The target is a bacterial ferrous iron transporter FeoA-like domain-containing protein.

Target sequence: MKTLKDCQKSQKVRVVKLHAPKELKQRLISFGIMKDTILQVMEYAPAKSTIKIKIGKMSLALRAKEAEFIEVELI

Starting nanobody, numbered sequentially rather than by an antibody scheme: QVQLVESGGGLVQTGGSLRLSCAASGRTSGVAVMGWFRQAPGKEREFVSSIVLSNGITFYANSVKGRFTISRDNAKNTVYLQMNSLKAEDTAVYYCAAVEATLIGGYLLPEYPYWGQGTQVTVSS

Predicted complex (target, then binder):
Amino acid sequence: MKTLKDCQKSQKVRVVKLHAPKELKQRLISFGIMKDTILQVMEYAPAKSTIKIKIGKMSLALRAKEAEFIEVELI
Amino acid sequence: QVQLVESGGGLVQTGGSLRLSCAASGRTSGVAVMGWFRQAPGKEREFVSSIVLSNGITFYANSVKGRFTISRDNAKNTVYLQMNSLKAEDTAVYYCAAVEATLIGGYLLPEYPYWGQGTQVTVSS
Repeated sequence: MKTLKDCQKSQKVRVVKLHAPKELKQRLISFGIMKDTILQVMEYAPAKSTIKIKIGKMSLALRAKEAEFIEVELI
Repeated sequence: QVQLVESGGGLVQTGGSLRLSCAASGRTSGVAVMGWFRQAPGKEREFVSSIVLSNGITFYANSVKGRFTISRDNAKNTVYLQMNSLKAEDTAVYYCAAVEATLIGGYLLPEYPYWGQGTQVTVSS
């Protein structure tokens, strides 16, 4: 299973499935992170503790442990 | 500080429609996402729908896709939830929520800090 945490800078990915606990899953969905969403990895904080992503014109940072719940495929 | 006021709730029969409104006031210029959540008695609050204010992109919970439509009136700082084909399971208190989402060097996925007081929607058969 490939997760958002496993991606490289500048890669574009499609969300396949969210494996997150219910509360986190609902928050992710409310910001548009759900099945078939296209994400682009923008940069990593030191030690890859957080991952900055772009969703259309919106940018968010995720903790690495949040990104581990987001199954993706490269596009 | 952002204040949110919901309106439009009420009693409606199965198959009916309601339109909810959420008016935002205060320091609204930084608000990035507004959305609707709902909570039925004895259940956890759940996501219903949201809209990204800068570009109008919308998201929906699977349980409401095709029946509910979120929209925004930029001039009035108001979002709407048009609810069609209502079912008994849609009975809940509906809350408007808003978040400022500014990415500044490692900023984490935000929680929603601003909530309205809620409006009751009751769907009877």

Nothing here is measured: every structure and every effect on binding is a computed prediction.

## Trial 1: V99D and Y107P

In our computational screen, V99D with Y107P is predicted to weaken binding. In the starting design, CDR3 residue V99 rests against target F31, and Y107 forms a backbone hydrogen bond with target A61. The variant has no reliable pose. A charge beside an aromatic ring could be costly, as could proline's missing amide hydrogen, but the two effects cannot be separated. The starting design remains the incumbent.

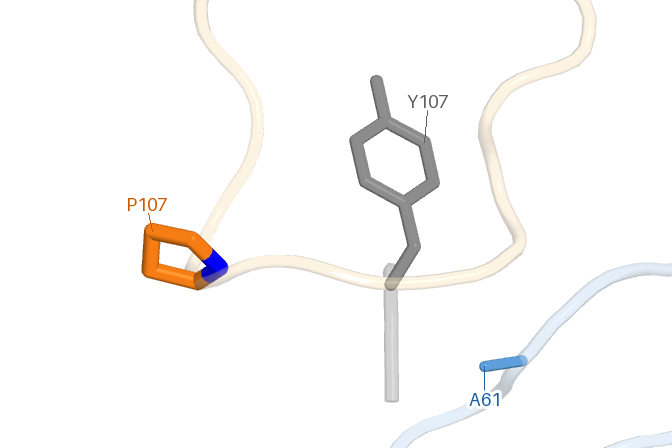
Y107P near target A61, with the variant laid onto the earlier pose; the old side chain is gray, the new one orange and target residues blue. The close-ups each come from a single predicted structure, whose polar contacts are dashed; some don't hold up in repeat predictions, and the text doesn't count them.

## Trial 2: F59W

With F59W, predicted binding is essentially unaffected. F59, in CDR2, lies against target F31 and G32. Tryptophan preserves the aromatic character, although its placement is too uncertain to show whether those contacts survive. The incumbent keeps F59.

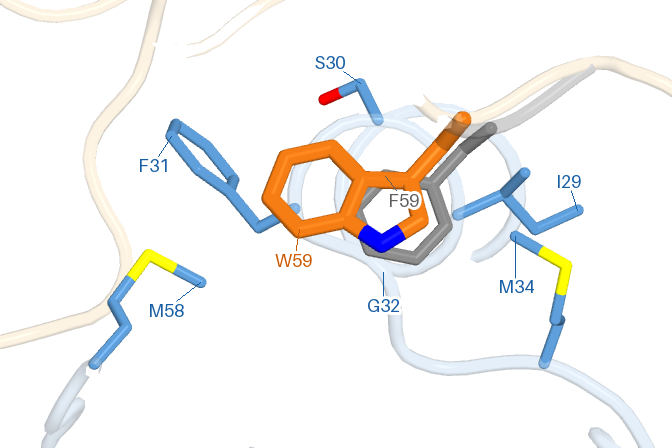
F59W with target I29, S30, F31, G32, M34 and M58.

## Trial 3: G30S

Carrying G30S, the binder is expected to track the incumbent closely. Neither glycine nor serine at this CDR1 position makes lasting contact with the target, which probably explains the indifference. The replacement is not kept.

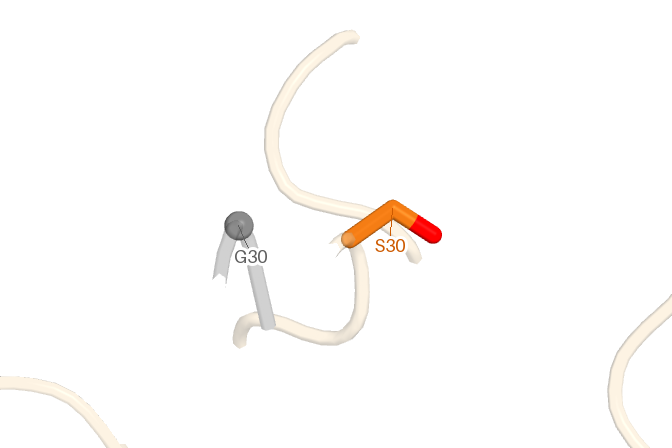
G30S, with no target residue close enough to draw.

## Trial 4: V52F and L108I

Versus the incumbent, V52F with L108I is predicted to bind better. In CDR2, V52 only grazes target M58, whereas the larger F52 lies against both M58 and F31. In CDR3, L108 touches target R63, while I108 also reaches T50 and L62. Binder L109 gains contact with target E66. Fuller nonpolar packing plausibly helps, though neither replacement can take sole credit. Both enter the new incumbent.

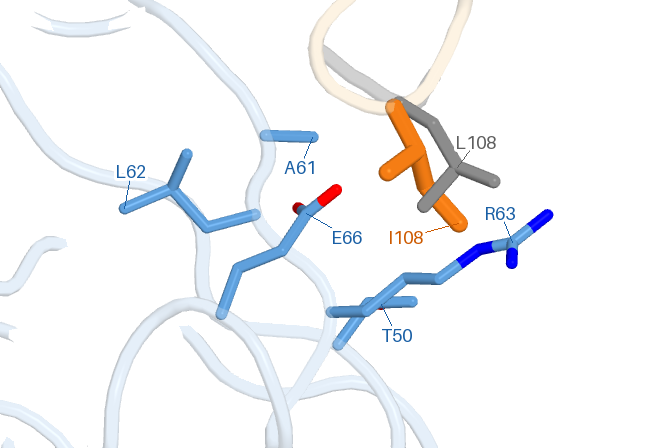
L108I with target T50, A61, L62, R63 and E66.

## Trial 5: P110W and Y112Q

The affinity of the P110W, Y112Q variant is estimated to be lower than the incumbent's. Both CDR3 positions face the target's helix: P110 touches F31 and hydrogen-bonds through its backbone to R27, while Y112 covers S30 and F31 and hydrogen-bonds to S30. No dependable pose emerges. Tryptophan may be too bulky here, but either replacement could be responsible, and both are dropped.

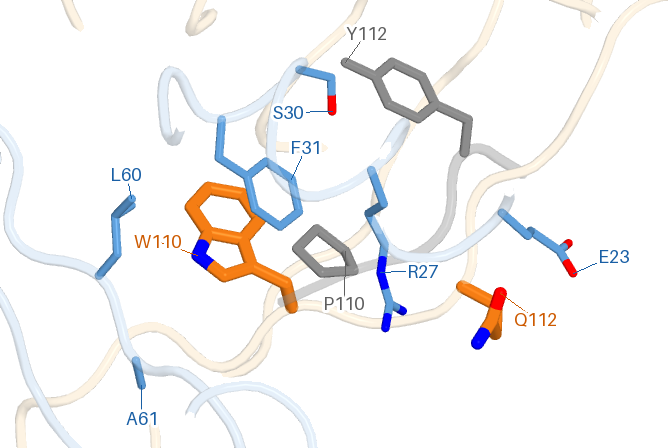
P110W and Y112Q with target E23, R27, S30, F31, L60 and A61.

## Trial 6: I108N and Y112F

The short version for I108N with Y112F: likely worse binding. Asparagine puts a polar amide where isoleucine meets target T50, L62 and R63, and phenylalanine lacks the hydroxyl that tyrosine offers target S30. With the pose unresolved, the cause stays open. The incumbent stands.

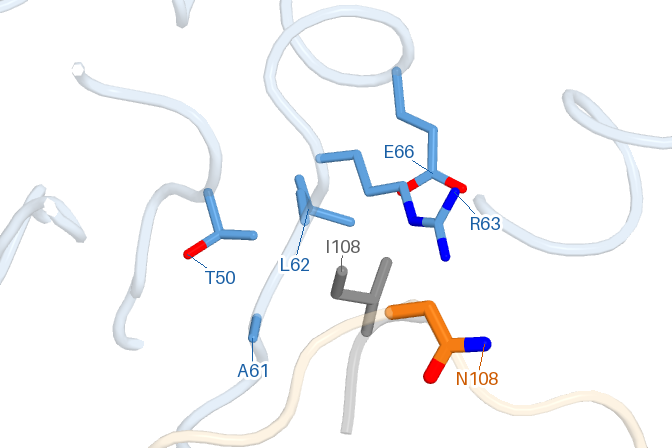
I108N with target T50, A61, L62, R63 and E66.

## Trial 7: E111S

Our screen predicts that E111S leaves binding about unchanged. E111, in CDR3, rests against target R27, which the shorter serine only brushes. That side-chain contact apparently contributes little in this pose, despite the opposite charges. E111 stays.

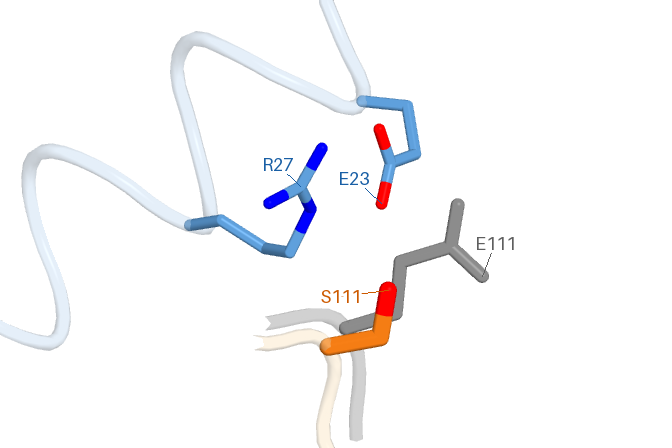
E111S with target E23 and R27.

## Trial 8: S50D

With S50D, predicted binding suffers badly. Binder S50, in CDR2, hydrogen-bonds to the backbone of target S30, and the variant has no trustworthy pose. Serine probably donates that bond to a carbonyl. Charged aspartate cannot do so, and would be costly to bury. The incumbent keeps its serine.

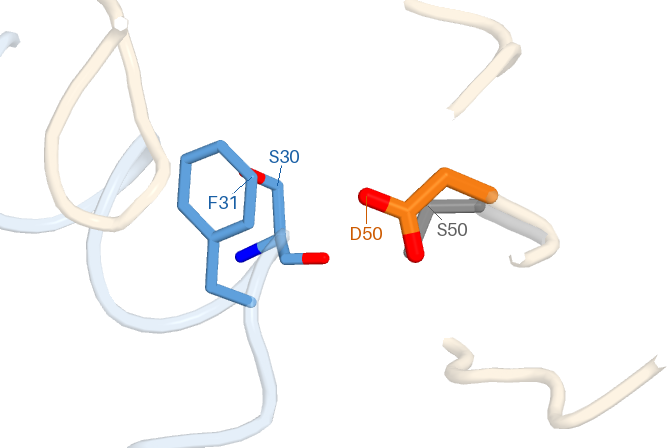
S50D with target S30 and F31, the variant laid onto the earlier pose.

## Trial 9: I104W and Y112W

With I104W and Y112W included, the binder is expected to underperform the incumbent. I104, in CDR3, only skims target F31, and Y112 already lies against that ring and S30. Two tryptophans may crowd this end of the helix, but no clear pose is available to check. Neither is retained.

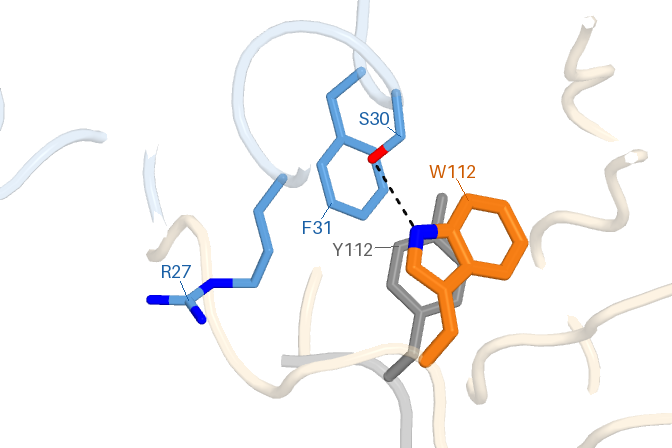
Y112W with target R27, S30 and F31.

## Trial 10: I108L and Y112F

Against the incumbent, I108L with Y112F is predicted to bind worse. Position 108 reverts to leucine, which made fewer contacts in the starting design, and position 112 again loses its hydroxyl near target S30. The pose is uncertain. Because Y112F also appears in trial 6, neither trial isolates the role of position 108. The incumbent is unchanged.

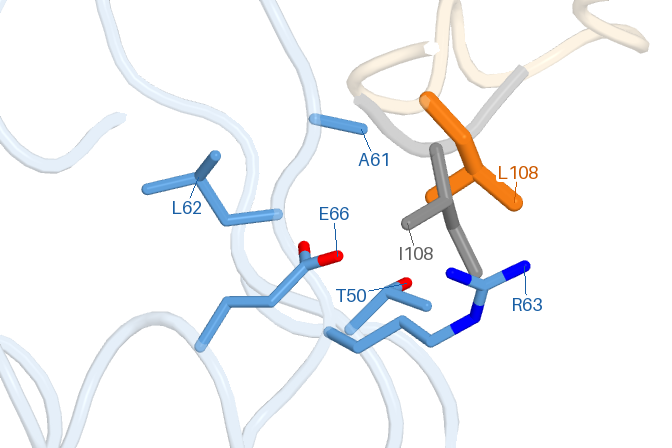
I108L with target T50, A61, L62, R63 and E66.

## Trial 11: Y112K

The Y112K variant's affinity is estimated to be far higher than the incumbent's. Lysine gives up tyrosine's contacts with target S30 and F31, makes no stable ones of its own, and the binder shifts on the target.

Binder A32 now meets target F31, V33 meets S30, and framework residue F37 meets Q26. Meanwhile, binder E44 leaves target K22, and F47 loses both its contact with S30 and its backbone hydrogen bond to Q26. The gain seems to come from the new seating. The contacts do not explain why lysine brings this about when the paired variants with glutamine, phenylalanine or tryptophan fare worse. This design becomes the incumbent.

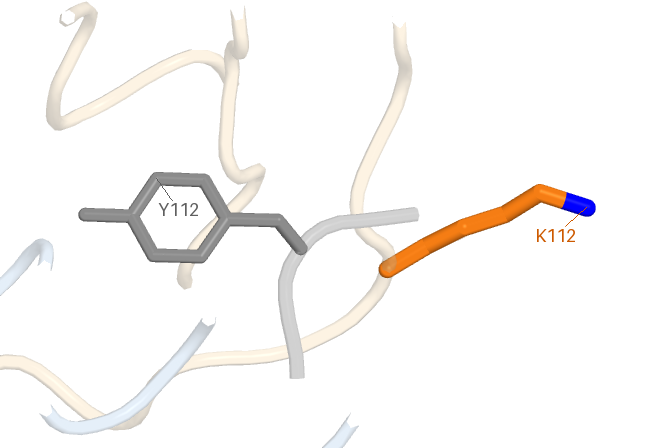
Y112K, with the old binder laid onto the new pose and no target residue close enough to draw.

## Trial 12: L109F

In short, L109F likely means much worse binding. L109, in CDR3, sits on target A61, L62 and R63. Phenylalanine keeps these and adds T50, while binder P110 gains contact with L60 and a backbone hydrogen bond to R27. However, binder Y107 loses target M42, S59 and L60, picking up only E43. The larger ring appears to displace the neighbouring loop, so a local gain can carry a greater cost nearby. L109 stays.

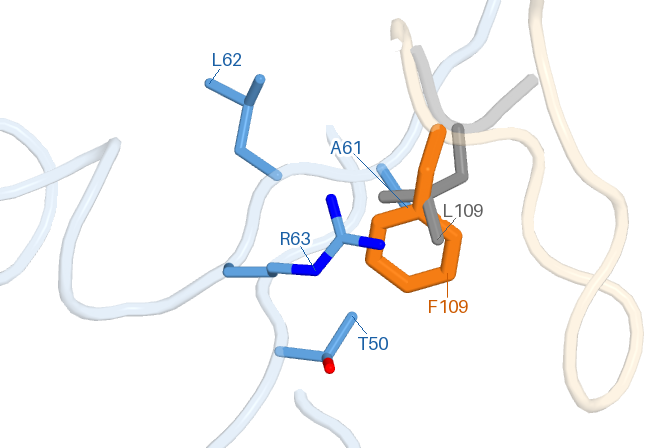
L109F with target T50, A61, L62 and R63.

## Trial 13: F59I and Y107F

In the screen, F59I with Y107F is predicted to leave binding much as it is. Binder I59 still touches target F31 and G32, and F107 covers the same strand residues as tyrosine: M42, K52, S59, L60 and A61. This suggests that neither the ring at 59 nor the hydroxyl at 107 is essential. The incumbent stands.

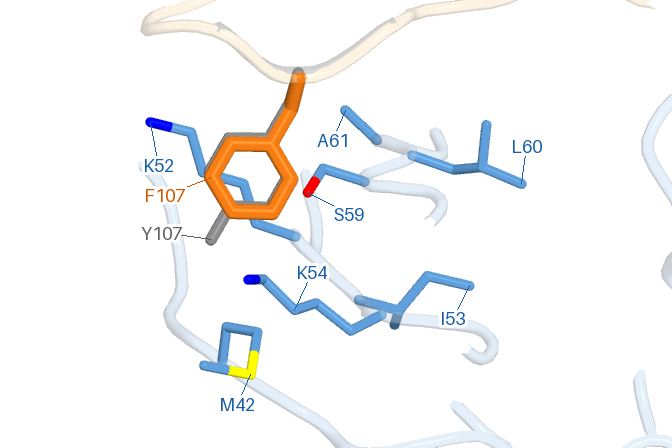
Y107F with target M42, K52, I53, K54, S59, L60 and A61.

## Trial 14: Y107Q

With Y107Q, modelled binding suffers. Glutamine adds hydrogen bonds to target S59, including its backbone, but loses M42. Binder I108 also loses its backbone bond with S59 and its contact with L60, which P110 now touches. The new polar bonds seem a poor exchange for a broad ring and intact backbone pairing. Y107 is kept.

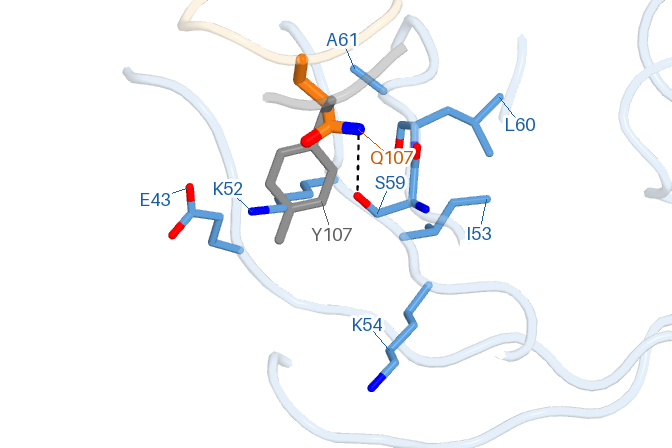
Y107Q with target E43, K52, I53, K54, S59, L60 and A61.

## Trial 15: Y107T and I108G

Carrying Y107T and I108G, the binder is expected to fall far behind the incumbent. Y107 spreads across the target's strands, while I108 now contacts target F31 and L60 and forms backbone hydrogen bonds with S59 and A61. The variant finds no convincing pose. Shrinking both side chains probably removes packing, and glycine may loosen the paired backbone. Both replacements are discarded.

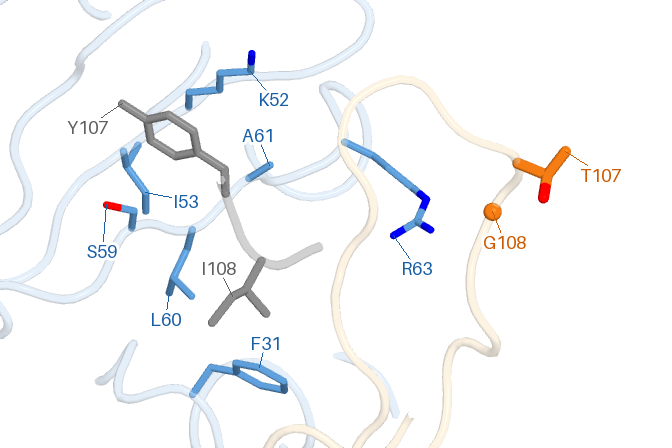
Y107T and I108G with target F31, K52, I53, S59, L60, A61 and R63, the variant laid onto the earlier pose.

## Trial 16: P110M

Compared with the incumbent, P110M is predicted to bind better. Methionine retains proline's contacts with target R27 and F31 and its backbone hydrogen bond to R63, and also reaches L28. Binder P113 gains contact with R27. A long, flexible nonpolar side chain plausibly fills the space beside the helix more completely. P110M joins the incumbent.

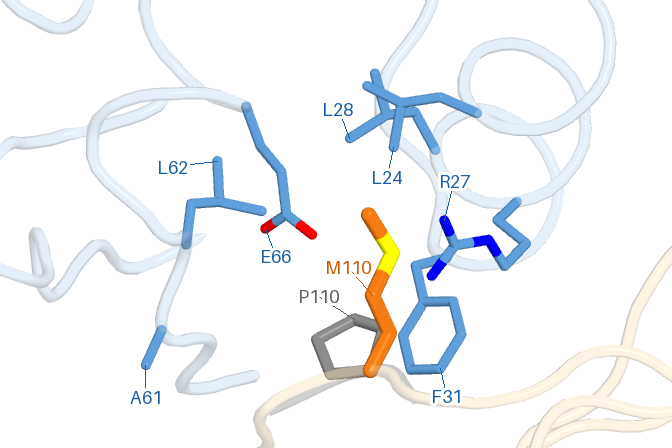
P110M with target L24, R27, L28, F31, A61, L62 and E66.

## What the target wants

The best design combines V52F, L108I, P110M and Y112K. It has a confidently modelled interface and is predicted to bind far better than the starting nanobody.

Final sequence: QVQLVESGGGLVQTGGSLRLSCAASGRTSGVAVMGWFRQAPGKEREFVSSIFLSNGITFYANSVKGRFTISRDNAKNTVYLQMNSLKAEDTAVYYCAAVEATLIGGYILMEKPYWGQGTQVTVSS

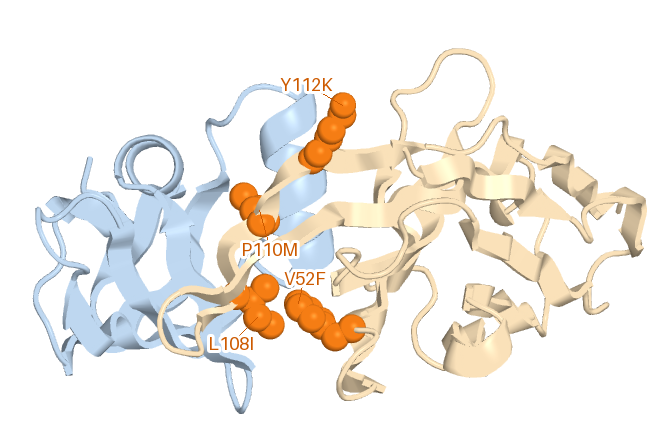
The final complex, with the target pale blue, the binder pale orange and side chains that differ from the start as orange spheres.

The predictions favor nonpolar side chains around target F31 and nearby L28, M58 and L60, supplied by binder V33, F52, V99, I108 and M110. Along the target's strands, they favor an aromatic ring at binder position 107, leucine at 109, and backbone pairing of I108 with target S59 and A61.

On the target's helix, they favor a small, neutral hydrogen-bonding residue at binder position 50, facing the backbone of S30. Framework residues F37 and W115 meet target Q26, and F47 covers I29 and M34. Lysine is preferred at binder position 112, apparently through an indirect effect on the pose. Binder positions 30, 59 and 111 tolerate the replacements tried, although E111 forms a salt bridge with target R63 in the final model and is not retested there.

The predictions argue against aspartate at binder position 50, phenylalanine at 109, glutamine at 107, and shrinking 107 and 108 together. Extra contacts appear worthwhile only when they leave the neighbouring packing and backbone bonds intact.